# Side-chain preferences of a minibinder against a bacterial N-acetyltransferase

A tyrosine on a surface helix marks this site on a bacterial N-acetyltransferase, alongside a short strand and a glycine-containing loop. The binder is a helical miniprotein of 86 residues.

Target sequence: MSEHVLKHNQKENKYEFHIDGHIAYITYDNQDGVLHLTHTIVPDALAGKGLAKKLTIAVMNEIELQGLKVQPQCSYIVAFMEKNPEYQHLQG

Starting binder: GKKKKKEEEEEDEEEEAREAREFFRIMLRNFLRDPRARRELGKLSPAKRAAFIRKANELADEAENSDQFSEFDPIMYRLLERIANQ

A model of the two together, with the target as the first chain:
Amino acid sequence: MSEHVLKHNQKENKYEFHIDGHIAYITYDNQDGVLHLTHTIVPDALAGKGLAKKLTIAVMNEIELQGLKVQPQCSYIVAFMEKNPEYQHLQG
Amino acid sequence: GKKKKKEEEEEDEEEEAREAREFFRIMLRNFLRDPRARRELGKLSPAKRAAFIRKANELADEAENSDQFSEFDPIMYRLLERIANQ
């Protein structure tokens, strides 16, 4: 089980970790079931905890469970999918 | 694994820094292959391109965690602009 709870902010098109009053998040645009992942944001207050990686993994797992696809646009997530080929089947 | 769960914040920090440098290298490689980035680098003199590469590698060497580079492309274009204006 992840040590952080993934919250899906559907109103703002974000997947979020809420930690100590701060939010790390990934933004997306949903284009007909393909989520274009546009930004990955970890505030400075939360930096150094590996949250970009943990958040990306949680988001990829959630997208897979929902039967959706991804198109990485954020450079971090592009690099993540190159380094972690087990998630490449999610590219749509 | 089990070492991470039991004991060592210092080992976790070293692993995090190693991962950050690996991600930086991948992101920098992809940036340097991007047609728009190549056009902007092509506007620089050879000396300024070398300066860009050197400073980008210094950022990679100083990386402590991947969270530092979640906004990678803006950081690279700001560096390009700074060097272009020297």

All structures and binding changes described here are computed, not measured. Each design makes one swap in the parent sequence, meaning the best binder up to that point, and a swap is carried forward only where stated.

## Design 1

Glutamine goes in place of the binder's Arg29, a first-helix residue salt-bridged to target Glu82. With this swap, the complex is predicted to form less readily. Gln29 makes no lasting contact, probably because it lacks arginine's reach and positive charge.

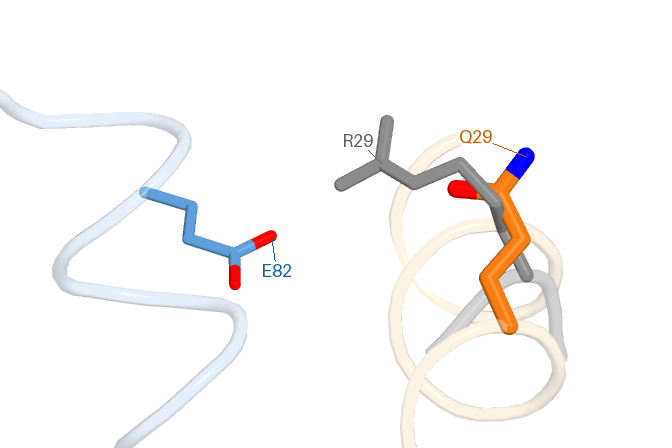
Glutamine (orange) in place of Arg29 (gray), with target Glu82 (blue). The close-ups each come from a single predicted structure, whose polar contacts are dashed; the text goes by what most predictions agree on, which may be fewer bonds.

## Design 2

Isoleucine goes in place of Phe23, which rests against Tyr76, Ala79, Phe80 and Lys83 on the target helix. In predicted binding, this design is superior to the parent sequence, and Ile23 is carried forward. It keeps all these neighbours except Phe80. Binder Glu19 now also touches target Lys83, and binder Asp67 gains a hydrogen bond to the target's Lys49 backbone, suggesting that the smaller side chain lets the binder seat better.

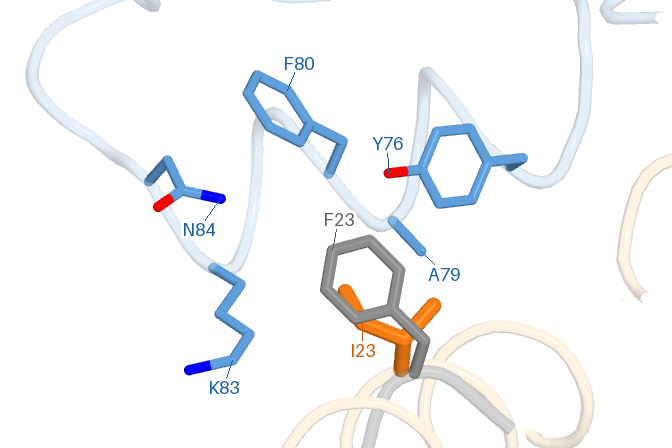
Isoleucine in place of Phe23, with target Tyr76, Ala79, Phe80 and Lys83.

## Design 3

Valine goes in place of Ile23, which contacts target Tyr76, Ala79 and Lys83. The swap lowers computed affinity. Val23, one carbon smaller, loses Ala79 and probably leaves this patch underfilled.

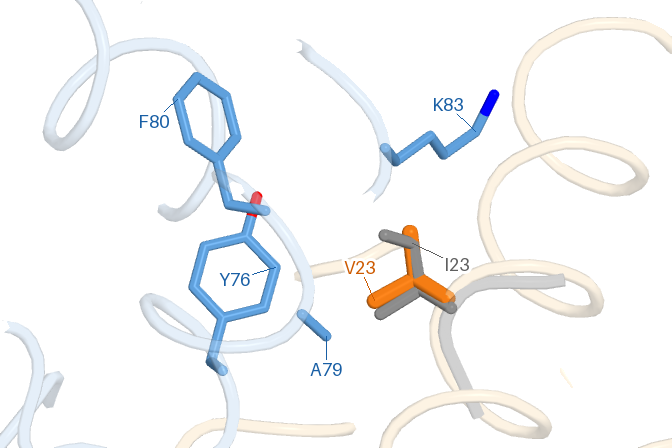
Valine in place of Ile23, with target Tyr76, Ala79, Phe80 and Lys83.

## Design 4

Histidine goes in place of Asn65, a binder loop residue lying against target Gly48. The complex is expected to form about as readily as before, and Asn65 stays. His65 still meets Gly48, while binder Asp67 loses its hydrogen bonds to the backbone of target Gly50 and Leu51 at no evident cost.

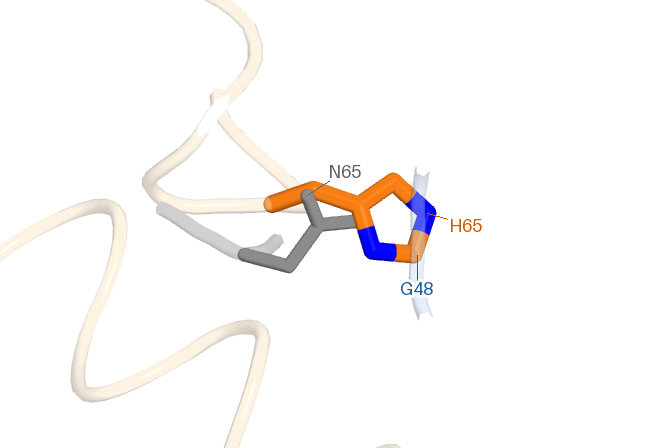
Histidine in place of Asn65, with target Gly48.

## Design 5

Glutamate goes in place of Asp67, which nestles against target Val42 and Ala47 and hydrogen-bonds to the backbone from Gly48 through Ala52. The modelled binder is inferior to the parent sequence. Glu67 merely grazes Val42. Its extra methylene probably pushes the carboxylate out of a niche sized for a shorter side chain.

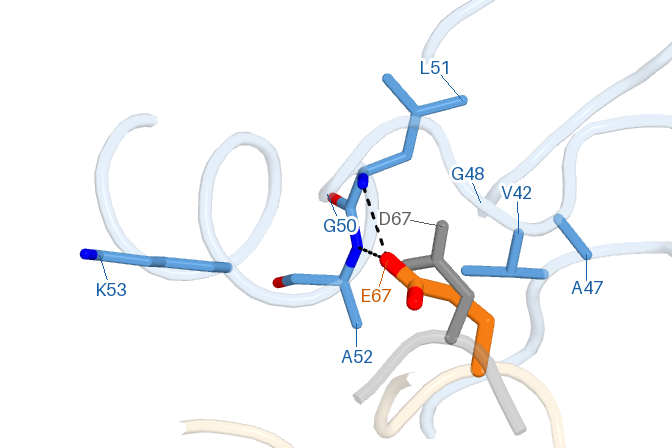
Glutamate in place of Asp67, with target Val42, Ala47, Gly48, Gly50, Leu51 and Ala52.

## Design 6

Serine goes in place of Ile26, which sits against target Ala79 and Glu82. Predicted affinity falls sharply. The binder can no longer be placed reliably, so its contacts are unknown, but a small polar side chain plausibly removes needed hydrophobic surface.

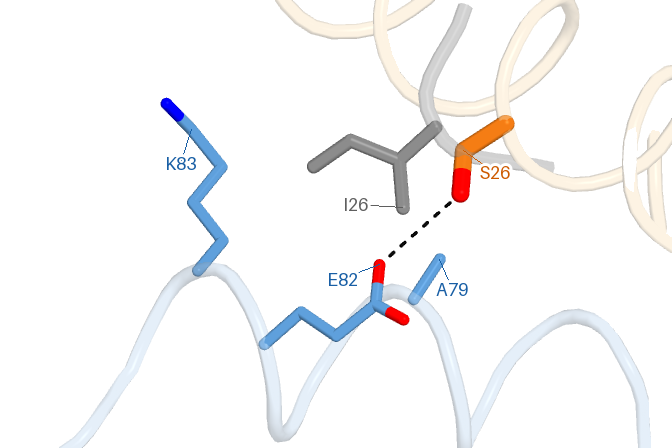
Serine in place of Ile26, with target Ala79, Glu82 and Lys83.

## Design 7

Methionine goes in place of Phe69, a loop residue touching target Tyr76. The complex is predicted to form about as readily, so Phe69 remains. Met69 keeps that contact, suggesting that an aromatic ring is dispensable here. Binder Ser66 gains contact with target Ala52 and Lys53, while binder Glu19 leaves target Lys83.

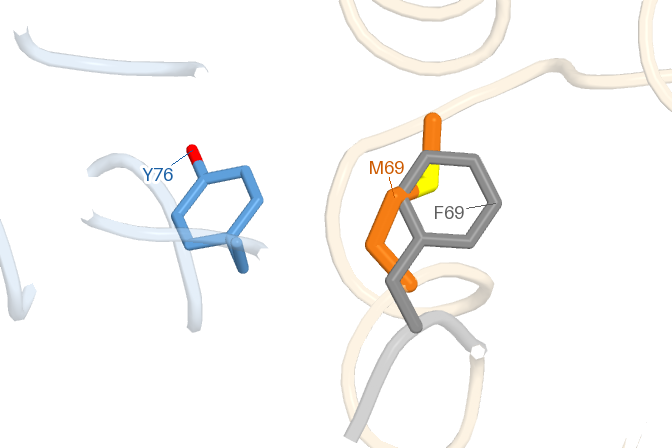
Methionine in place of Phe69, with target Tyr76.

## Design 8

Methionine goes in place of Ile26, the neighbour of target Ala79 and Glu82. In computed binding, the result is inferior to the parent sequence. Met26 keeps both partners and adds target Lys83, so the contacts alone do not explain the loss. Ordering a more flexible side chain may carry a cost.

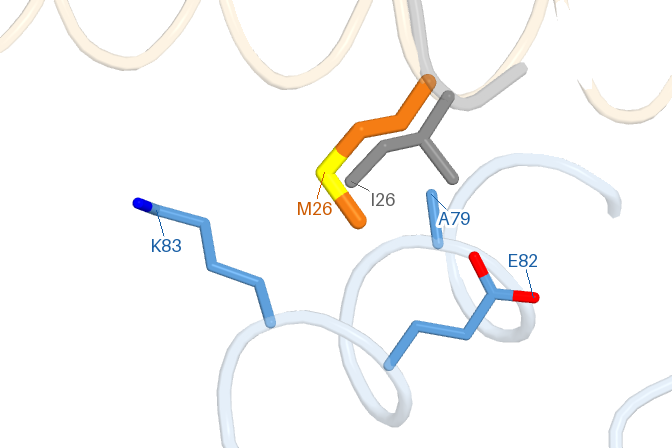
Methionine in place of Ile26, with target Ala79, Glu82 and Lys83.

## Design 9

Leucine goes in place of Met27, which lies against target Ser75 and Tyr76. This swap greatly lowers predicted affinity. Leu27 keeps Ser75 but trades Tyr76 for Ala79. Binder Phe69 also loses Tyr76, and binder Asn30 loses its hydrogen bond to target Glu82. Branched leucine apparently cannot follow methionine's path, which may unsettle the surrounding interface.

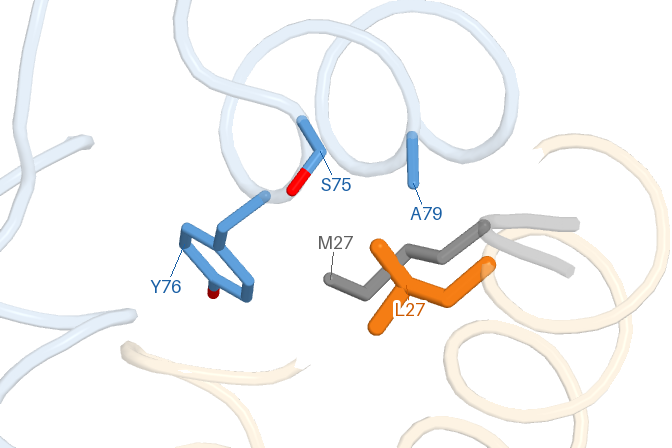
Leucine in place of Met27, with target Ser75, Tyr76 and Ala79.

## Design 10

Asparagine goes in place of Asp67, the hydrogen-bonding partner of the target backbone from Gly48 through Ala52. The complex is expected to form about as readily, and Asp67 is retained. Asn67 bonds instead to target Asp44 and the Val42 backbone, while binder Glu19 and Ser66 lose target Lys83 and Tyr76, respectively. The new bonds may compensate. Given the glutamate result, length seems to matter more here than charge.

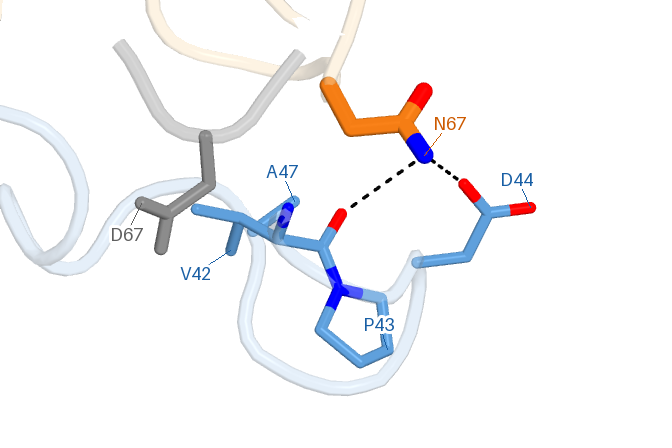
Asparagine in place of Asp67, with the old binder laid onto the new pose beside target Val42, Pro43, Asp44 and Ala47.

## Design 11

Threonine goes in place of Ser70, which in the parent sequence only brushes target Thr40, Ile41 and Val42. Modelled binding is superior, and Thr70 joins the parent sequence. It rests against Thr40 and hydrogen-bonds to its backbone. The added methyl group probably supplies packing and steadies the binder loop beside the target strand.

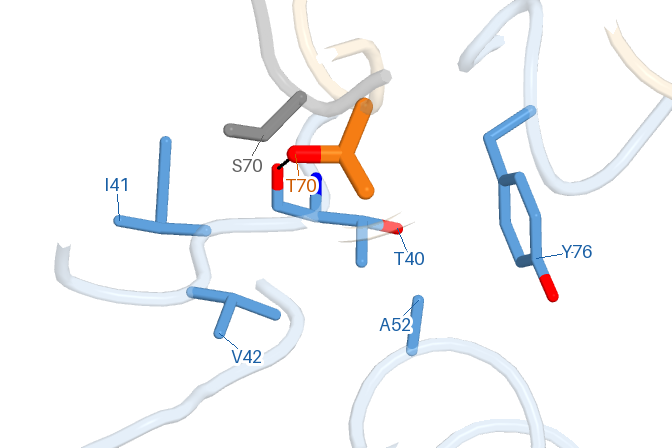
Threonine in place of Ser70, with target Thr40, Ile41, Val42, Ala52 and Tyr76.

## Design 12

Leucine goes in place of Asp73, which hydrogen-bonds from the binder's fourth helix to target Ser75. The swap reduces computed affinity. Leu73 scarcely meets Ser75, and its inability to pair with the hydroxyl is the likely cause.

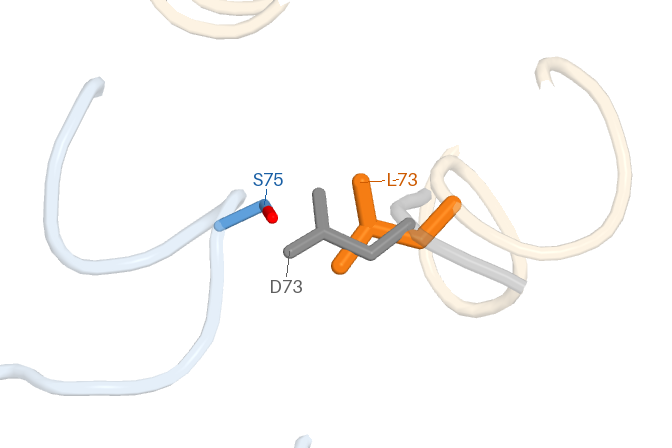
Leucine in place of Asp73, with target Ser75.

## Design 13

Phenylalanine goes in place of Ile26, which contacts target Ala79 and Glu82. With this swap, the complex is predicted to form far less readily. Phe26 keeps Ala79 but exchanges Glu82 for Lys83. The rigid ring may be too bulky for the space between the helices.

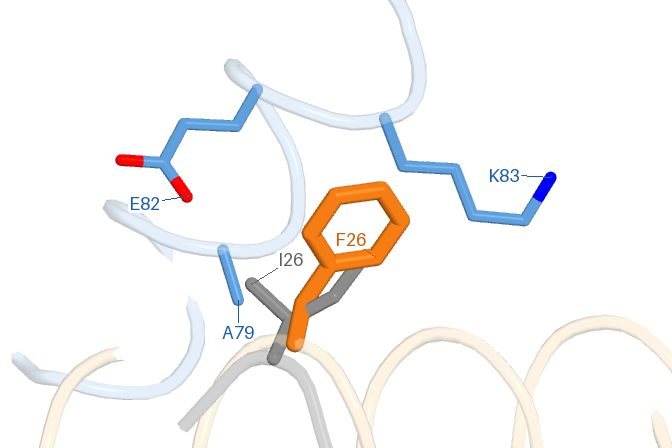
Phenylalanine in place of Ile26, with target Ala79, Glu82 and Lys83.

## Design 14

Methionine goes in place of Leu59, a third-helix residue with no persistent target contact. Predicted binding is on par with the parent sequence, which keeps Leu59. Met59 likewise stays off the interface, presumably explaining the lack of effect.

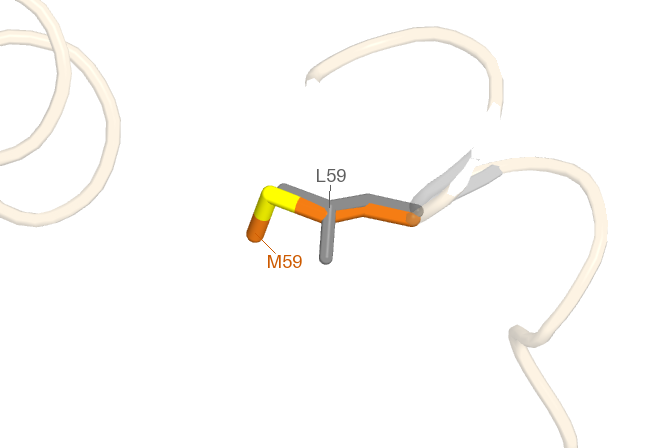
Methionine in place of Leu59, with no target residue near enough to draw.

## Design 15

Tryptophan goes in place of Ile23, which touches target Tyr76, Ala79 and Lys83. Modelled affinity drops steeply. Trp23 adds target Phe80, but binder Glu22 no longer packs against Lys83, nor binder Ser66 against Tyr76. As phenylalanine also trails isoleucine here, large rings probably hinder close seating.

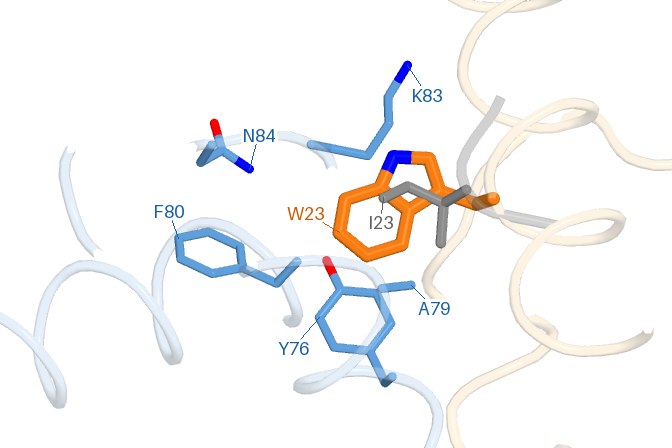
Tryptophan in place of Ile23, with target Tyr76, Ala79, Phe80 and Lys83.

## Design 16

Leucine goes in place of Glu71, a loop residue lying against target Ile41. The complex is expected to form less readily. Although hydrophobic, Leu71 makes only glancing contact with Ile41, perhaps because its branched shape fits less well than glutamate's slender stem.

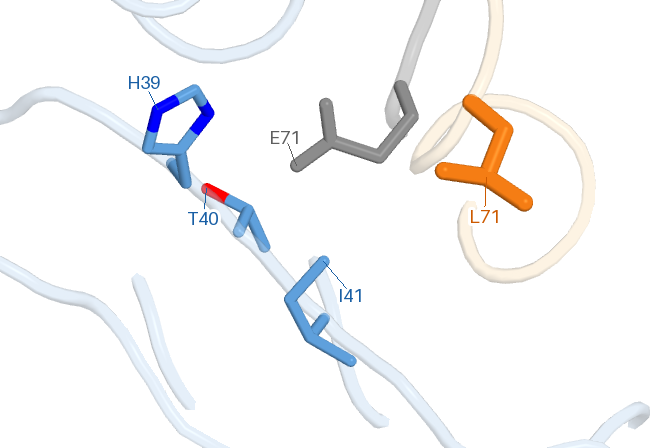
Leucine in place of Glu71, with target His39, Thr40 and Ile41.

## Design 17

Glutamate goes in place of Ser66, a loop residue touching target Tyr76. In predicted binding, this design is superior to the parent sequence and replaces it. Glu66 keeps the contact and adds a hydrogen bond to Tyr76, probably because its longer side chain can reach the hydroxyl. Binder Ile23 shifts from target Lys83 to Phe80, and binder Glu22 gives up its salt bridge to Lys83.

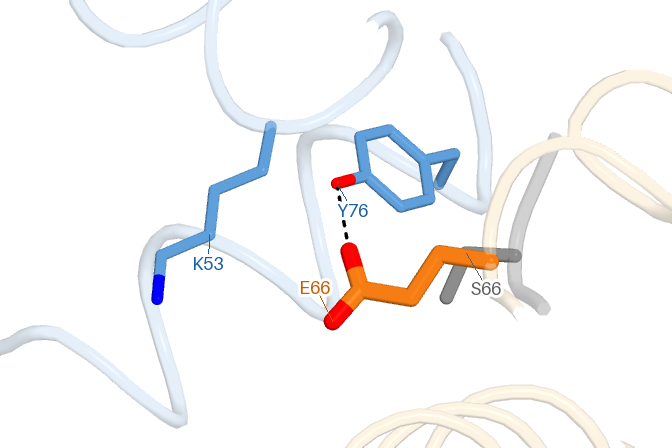
Glutamate in place of Ser66, with target Lys53 and Tyr76.

## The best binder

Design 17 is the best overall, with isoleucine in place of Phe23, glutamate in place of Ser66 and threonine in place of Ser70. Its predicted binding is far better than the starting binder's, and its interface is modelled with confidence.

Final binder: GKKKKKEEEEEDEEEEAREAREIFRIMLRNFLRDPRARRELGKLSPAKRAAFIRKANELADEAENEDQFTEFDPIMYRLLERIANQ

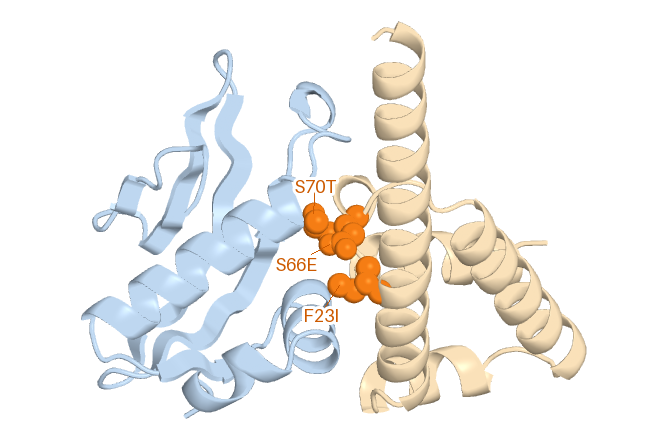
The final complex, with the target pale blue, the binder pale orange and the side chains that differ from the start as orange spheres.

## What this target wants from a binder

Against the target helix bearing Tyr76 and Ala79, the predictions favor closely fitted aliphatic side chains: isoleucine at binder positions 23 and 26, and methionine at 27. Arginine at 29 adds a salt bridge to target Glu82.

In the binder loop, they favor glutamate at 66 to bond with target Tyr76, a short polar residue (aspartate or asparagine) at 67, and threonine at 70 against target Thr40. Binder positions 59, 65 and 69 each tolerate the one alternative tried.

The predictions argue most strongly against tryptophan at 23, serine or phenylalanine at 26, and leucine at 27. They also disfavor valine or phenylalanine at 23, methionine at 26, glutamine at 29, glutamate at 67, and leucine in place of Glu71 or Asp73. At this site, a side chain's fit appears to count for more than its bulk or hydrophobicity.